# Fitting an antibody to an N-acetyltransferase

How does an antibody grip a surface where greasy side chains lie among charged ones? Burying a leucine usually pays, but taking water away from a glutamate or lysine costs energy unless a partner replaces it. That was the problem posed by our target, an N-acetyltransferase from Gammaproteobacteria.

The target sequence: METGYEDIYADEPYFDIEVQEQRVLLHMLYVPPHKRKLGLGHALFLKLLSELPPTIEYIRLRSAELGSGCTMSFWQSLGFTSAYTNCDPEDEGKILHLAVNGFALPPVEALCDNEERHHIFD

The starting antibody Fv: VH: EVQLVESGGGLVQPGGSLRLSCAASGFSISSYDMHWVRQAPGKGLEWLGEISIKFDDTDYADSVKGRFTISADTSKNTAYLQMNSLRAEDTAVYYCARNLGPLSFSYFAYWGQGTLVTVSS VL: DIQMTQSPSSLSASVGDRVTITCRASQDIIYLLAWYQQKPGKAPKLLIYSADTLQSGVPSRFSGSGSGTDFTLTISSLQPEDFATYYCQQDFDTPVTFGQGTKVEIK

HC and LC mark the antibody's heavy and light chains, each numbered sequentially. Nothing here was measured: structures and binding effects alike were computational predictions.

## 1. HC K54I and F55L

HC K54I and F55L, both in CDR-H2: predicted binding improved over the starting design. The start had no reliable binding pose. Now both new side chains rested against I17 on a target strand, and HC L55 also reached target helix residue L48. Aliphatic groups plausibly suited this greasy patch, though neither mutation was tested alone. Both were carried forward.

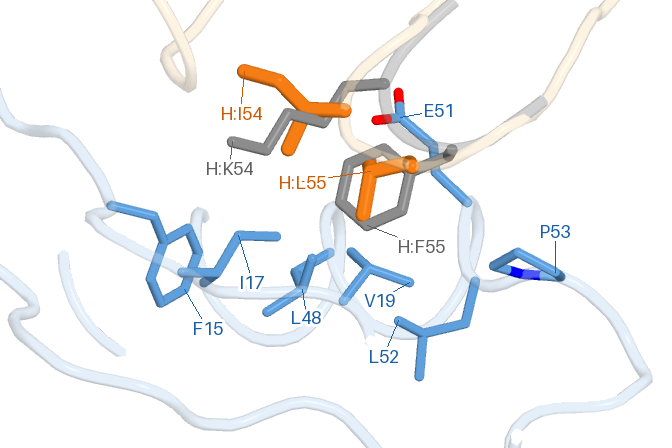
HC K54I and F55L, old side chains in gray and new in orange, with target residues including I17, L48 and E51 in blue. In every panel, a dashed line is a polar contact in that particular model; a bond that most other predictions lack is treated as absent in the text.

## 2. HC I54L and R98M

Computed for HC I54L and R98M: weaker binding than the best design so far. HC I54 had leaned on target I17, while HC R98, in CDR-H3, had no lasting target contact. The variant could not be placed confidently. Perhaps leucine's different branching fitted poorly, or perhaps the arginine had supported its own loop. Neither mutation was kept.

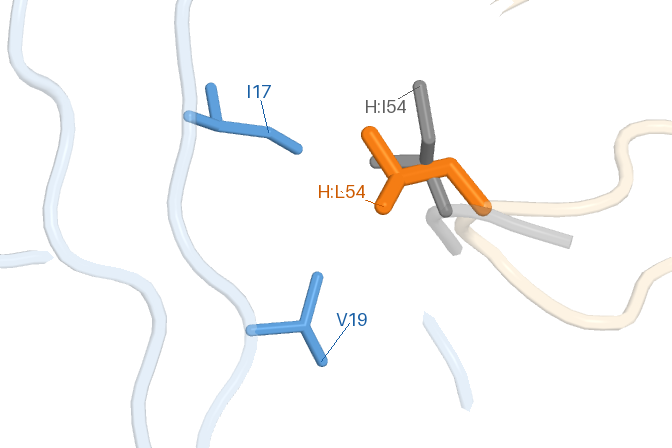
HC I54L beside target I17 and V19.

## 3. HC D57R, L100I and S104G

With HC D57R, L100I and S104G in place, the antibody was predicted to roughly match the best design so far. In CDR-H2, HC D57 had only grazed target E51, whereas arginine lay against it and hydrogen-bonded to its backbone. In CDR-H3, HC I100 made firmer contact with target E12, but HC G104 lost serine's hydrogen bond to the target P13 backbone. Gains and losses may have cancelled, and the set was dropped.

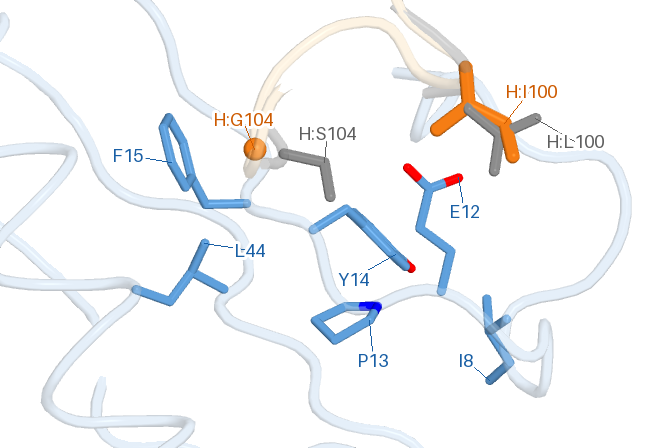
HC L100I and S104G near target I8, E12, P13 and F15.

## 4. HC D56G and P102K

Against the best design so far, the HC D56G and P102K variant won on predicted affinity. HC position 56 just brushed target P53 before and after. HC P102 had rested on target Y5 and Y9, while its replacement scarcely reached target T3, so local contacts did not explain the gain.

The pose shifted, however. HC L55 traded target L48 for E51, HC D57 settled against that same glutamate, and LC I30 met target L40. Adding glycine and removing proline may have freed the loops to reseat. Both mutations stayed.

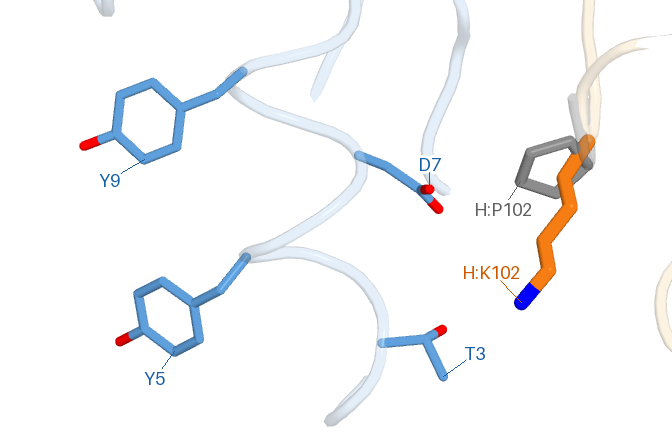
HC P102K with target T3, Y5, D7 and Y9.

## 5. LC Y49F and S50K

Swapping in LC Y49F and S50K left a far weaker predicted binder, with no dependable pose. Framework residue LC Y49 had pressed against target E12, and LC S50, in CDR-L2, had hydrogen-bonded to it. Lysine near glutamate sounds attractive, but a long side chain may not fit where a short hydroxyl did. Tyrosine's hydroxyl vanished too, so the blame could not be divided. Both mutations were discarded.

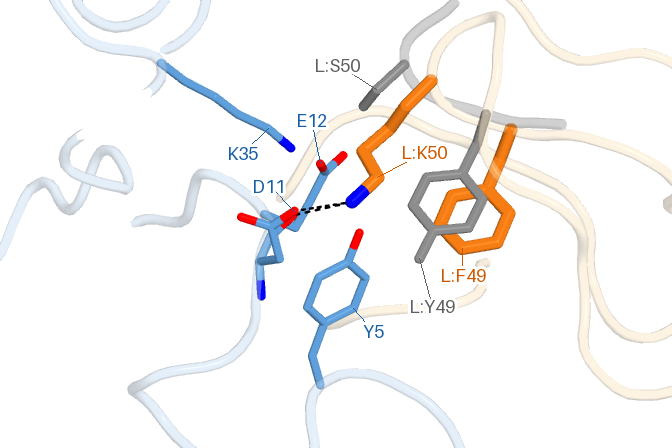
LC Y49F and S50K near target D11, E12 and K35.

## 6. HC F105H and LC S50E

Predicted affinity with HC F105H and LC S50E was compromised. In CDR-H3, histidine kept phenylalanine's contacts with target A43, L44 and K47 and hydrogen-bonded to the A43 backbone, but lost target P13. LC E50 formed a salt bridge with target K35, yet put negative charge beside target E12, serine's former partner.

The pose moved, and HC L103 and S104 lost their hydrogen bonds to the target backbone. The new bonds apparently did not repay these costs, and neither mutation was retained.

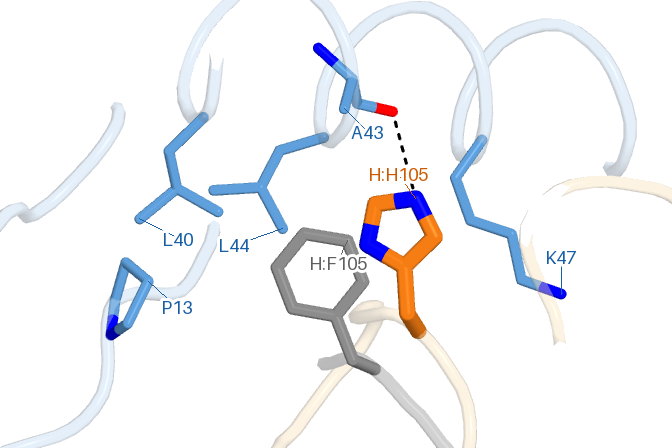
HC F105H among target P13, A43, L44 and K47.

## 7. HC L55I, S104M and F105Y

HC L55I, S104M and F105Y: modelled binding deteriorated sharply versus the best design so far. HC L55 had touched target I17 and E51, HC S104 had bonded to the target P13 backbone, and HC F105 had sat between that proline and the helix. No credible pose remained. Altered branching, methionine's bulk or a buried tyrosine hydroxyl could each have spoiled the fit. All three were rejected.

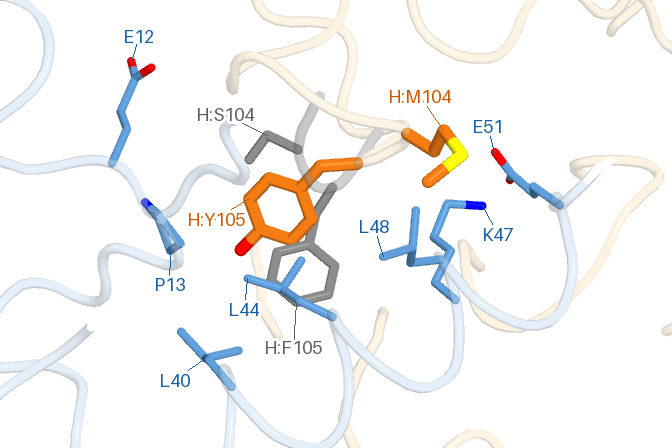
HC S104M and F105Y near target P13, L44 and K47.

## 8. HC D57E, L103D and S104G

Computed for HC D57E, L103D and S104G: much weaker binding, without a trustworthy pose. HC D57 had contacted target E51. HC L103 had covered target F15 and I17 while pairing backbone to backbone with F15. Putting a carboxylate on that hydrophobic strand seemed the likeliest problem, since HC S104G had been tolerated in trial 3, albeit in different company. The set was dropped.

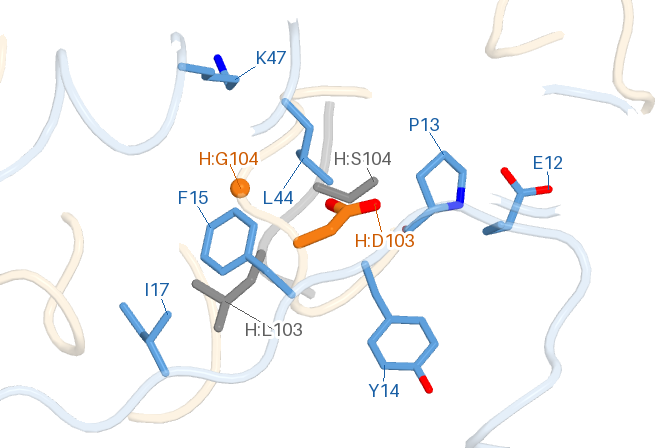
HC L103D and S104G beside target P13, Y14, F15 and I17.

## 9. HC L55K and LC I30Y

With HC L55K and LC I30Y in place, the antibody was predicted to fall far short of the best design so far. HC L55 had lain against target I17 and E51, and LC I30, in CDR-L1, against target G39 and L40. Afterward the pose was uncertain. Charge at one greasy contact or a bulky ring at the other may have been too much. Neither was kept.

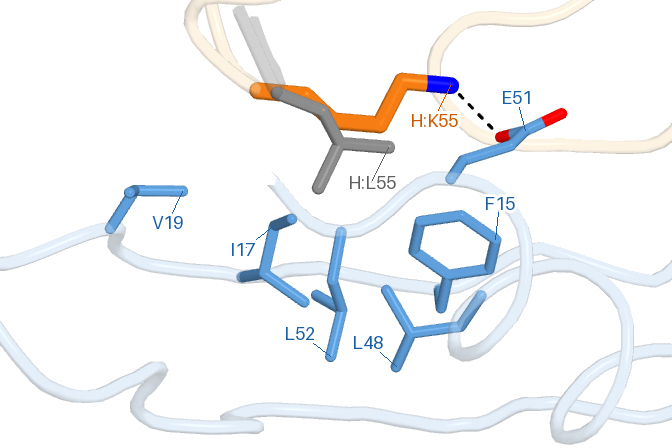
HC L55K with target I17, L48 and E51.

## 10. HC D57S

Against the best design so far, the HC D57S variant won on computed affinity. Here the credit belonged to one mutation. Aspartate had rested against target E51, acid beside acid, whereas serine hydrogen-bonded to that residue's backbone. A small, neutral donor probably eased repulsion while adding a bond. Arginine had also reached this backbone in trial 3, where accompanying mutations may have masked a benefit. The serine was carried forward.

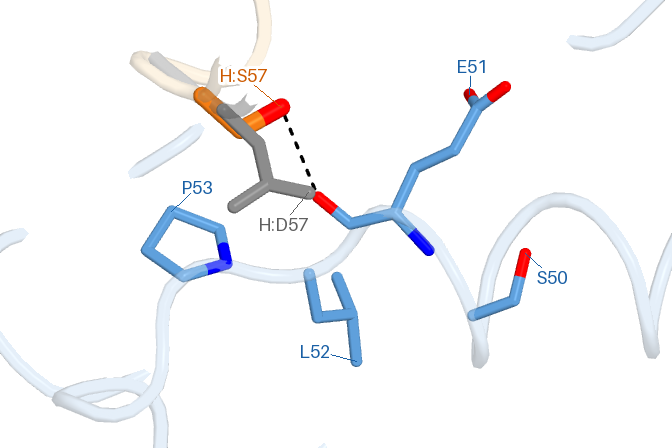
HC D57S beside target E51, L52 and P53.

## 11. HC S52N, HC S106D and LC Y31N

Swapping in HC S52N, HC S106D and LC Y31N gave a stronger predicted binder. Neither serine had consistently touched the target. Now HC N52, in CDR-H2, hydrogen-bonded to target E51, and HC D106, in CDR-H3, formed a salt bridge with target K47, despite lying near E51's like charge.

In CDR-L1, LC N31 kept tyrosine's contact with target L40 but gave up target K35 and L38. Partnering the helix's charges plausibly outweighed that loss, though no mutation was isolated. All three stayed.

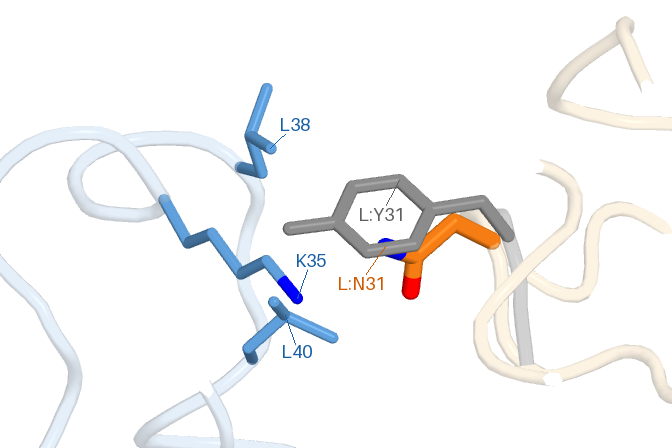
LC Y31N with target K35, L38 and L40.

## 12. HC S104T and LC L32I

Predicted affinity with HC S104T and LC L32I was essentially unaltered. Threonine preserved serine's hydroxyl, its bond to the target P13 backbone and its contact with target Y14. In CDR-L1, isoleucine met target L40 as leucine had. LC F92 gained a contact with target A43 to no evident benefit, and the pair was not adopted.

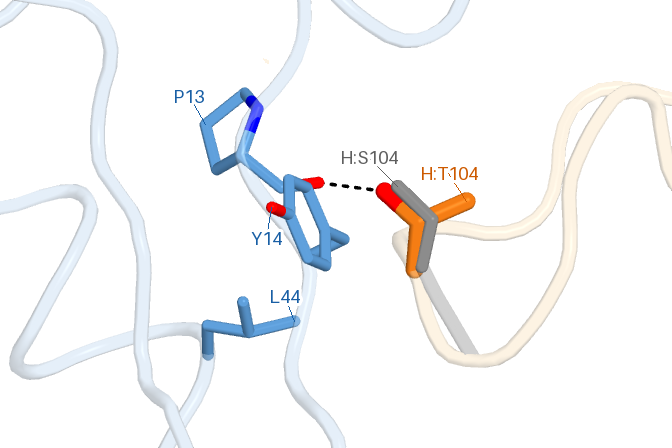
HC S104T near target P13, Y14 and L44.

## 13. LC I30L

LC I30L: modelled binding held about steady versus the best design so far. Leucine retained target G39 and L40 but let go of target L38, suggesting that this last contact mattered little. The isoleucine remained.

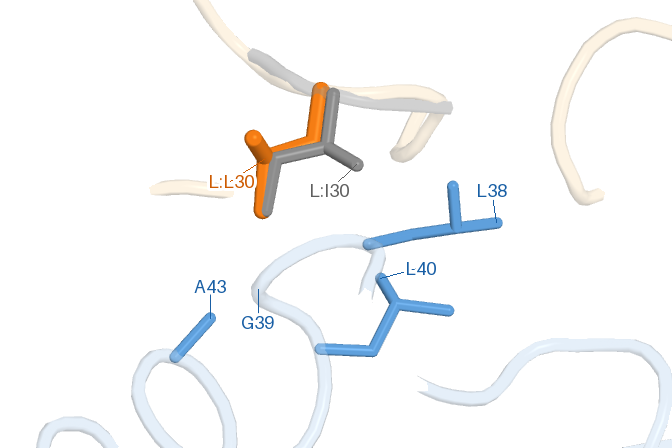
LC I30L beside target L38, G39 and L40.

## 14. HC S104T, HC A109G and LC L32I

Computed for HC S104T, HC A109G and LC L32I: practically unchanged binding. The pair from trial 12 reproduced its contacts, and HC position 109, in CDR-H3, made no lasting target contact as either alanine or glycine. Its methyl group seemed dispensable, but none of these mutations was taken up.

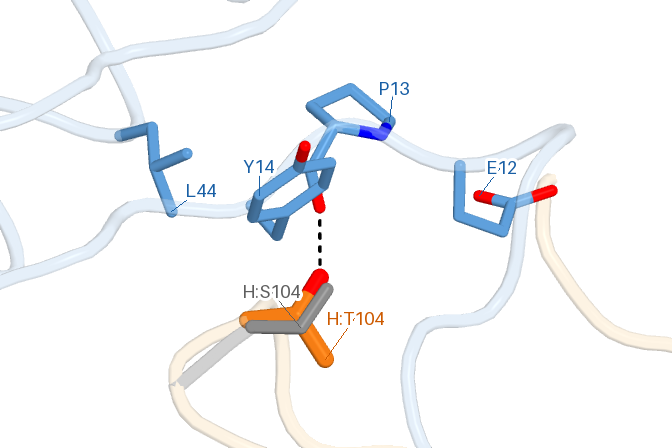
HC S104T with target E12, P13, Y14 and L44.

## 15. LC N31T and D91Q

With LC N31T and D91Q in place, the antibody was predicted to roughly match the best design so far. LC T31 only skimmed target L40, where asparagine had made fuller contact, and LC Q91, in CDR-L3, lost aspartate's salt bridge to target K47. But HC D33 now bridged to that lysine, the HC S104 backbone hydrogen-bonded to it, and LC S50 bonded to target K35. These contacts may have compensated. Neither mutation was kept.

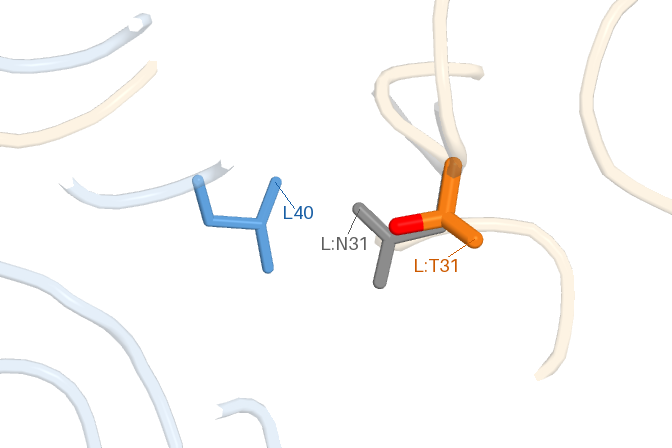
LC N31T beside target L40.

## What this target asked of a binder

The overall best design came from trial 11. It carried HC S52N, K54I, F55L, D56G, D57S, P102K and S106D, with LC Y31N. Its predicted binding was far better than the start's, although confidence in the modelled interface was only moderate.

The final sequence: VH: EVQLVESGGGLVQPGGSLRLSCAASGFSISSYDMHWVRQAPGKGLEWLGEINIILGSTDYADSVKGRFTISADTSKNTAYLQMNSLRAEDTAVYYCARNLGKLSFDYFAYWGQGTLVTVSS VL: DIQMTQSPSSLSASVGDRVTITCRASQDIINLLAWYQQKPGKAPKLLIYSADTLQSGVPSRFSGSGSGTDFTLTISSLQPEDFATYYCQQDFDTPVTFGQGTKVEIK

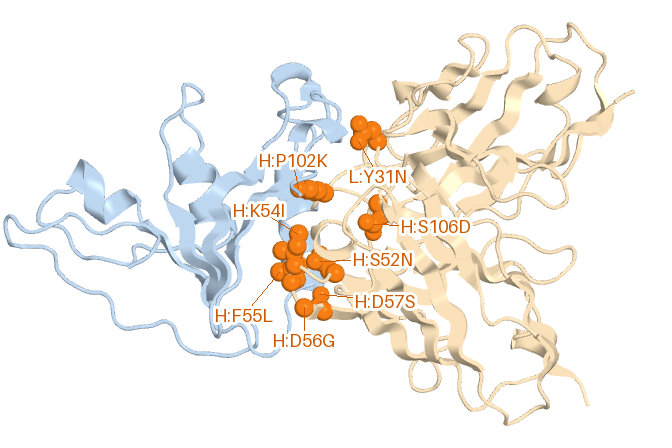
The whole final complex, with the target pale blue, the antibody pale orange and side chains that differ from the start as orange spheres.

So what did the predictions favor? First, they favored nonpolar cover. Aliphatic HC I54, L55 and L103 gathered around target I17, with HC L103 also bonding to the target F15 backbone. HC F105 lay between target P13 and the helix, and LC positions 30 and 32 met target L40, where leucine and isoleucine served about equally.

Second, they favored compact polar partners: neutral donors HC N52 and S57 for target E51, LC S50 alongside LC Y49 for target E12, and acids such as HC D106 and LC D91 for target K47, though the latter acid seemed replaceable. HC position 104 accepted small residues, with serine or threonine bonding to the target P13 backbone.

The warnings all came from combined mutations, so they were less certain. The predictions disfavored charge at HC 55, HC 103 or LC 50, bulk at HC 104 or LC 30, more polar rings at HC 105, and even altered branching at HC 54 or 55. On the whole, they rewarded a close nonpolar fit over the greasy patches, with short, complementary side chains for the charges beside them.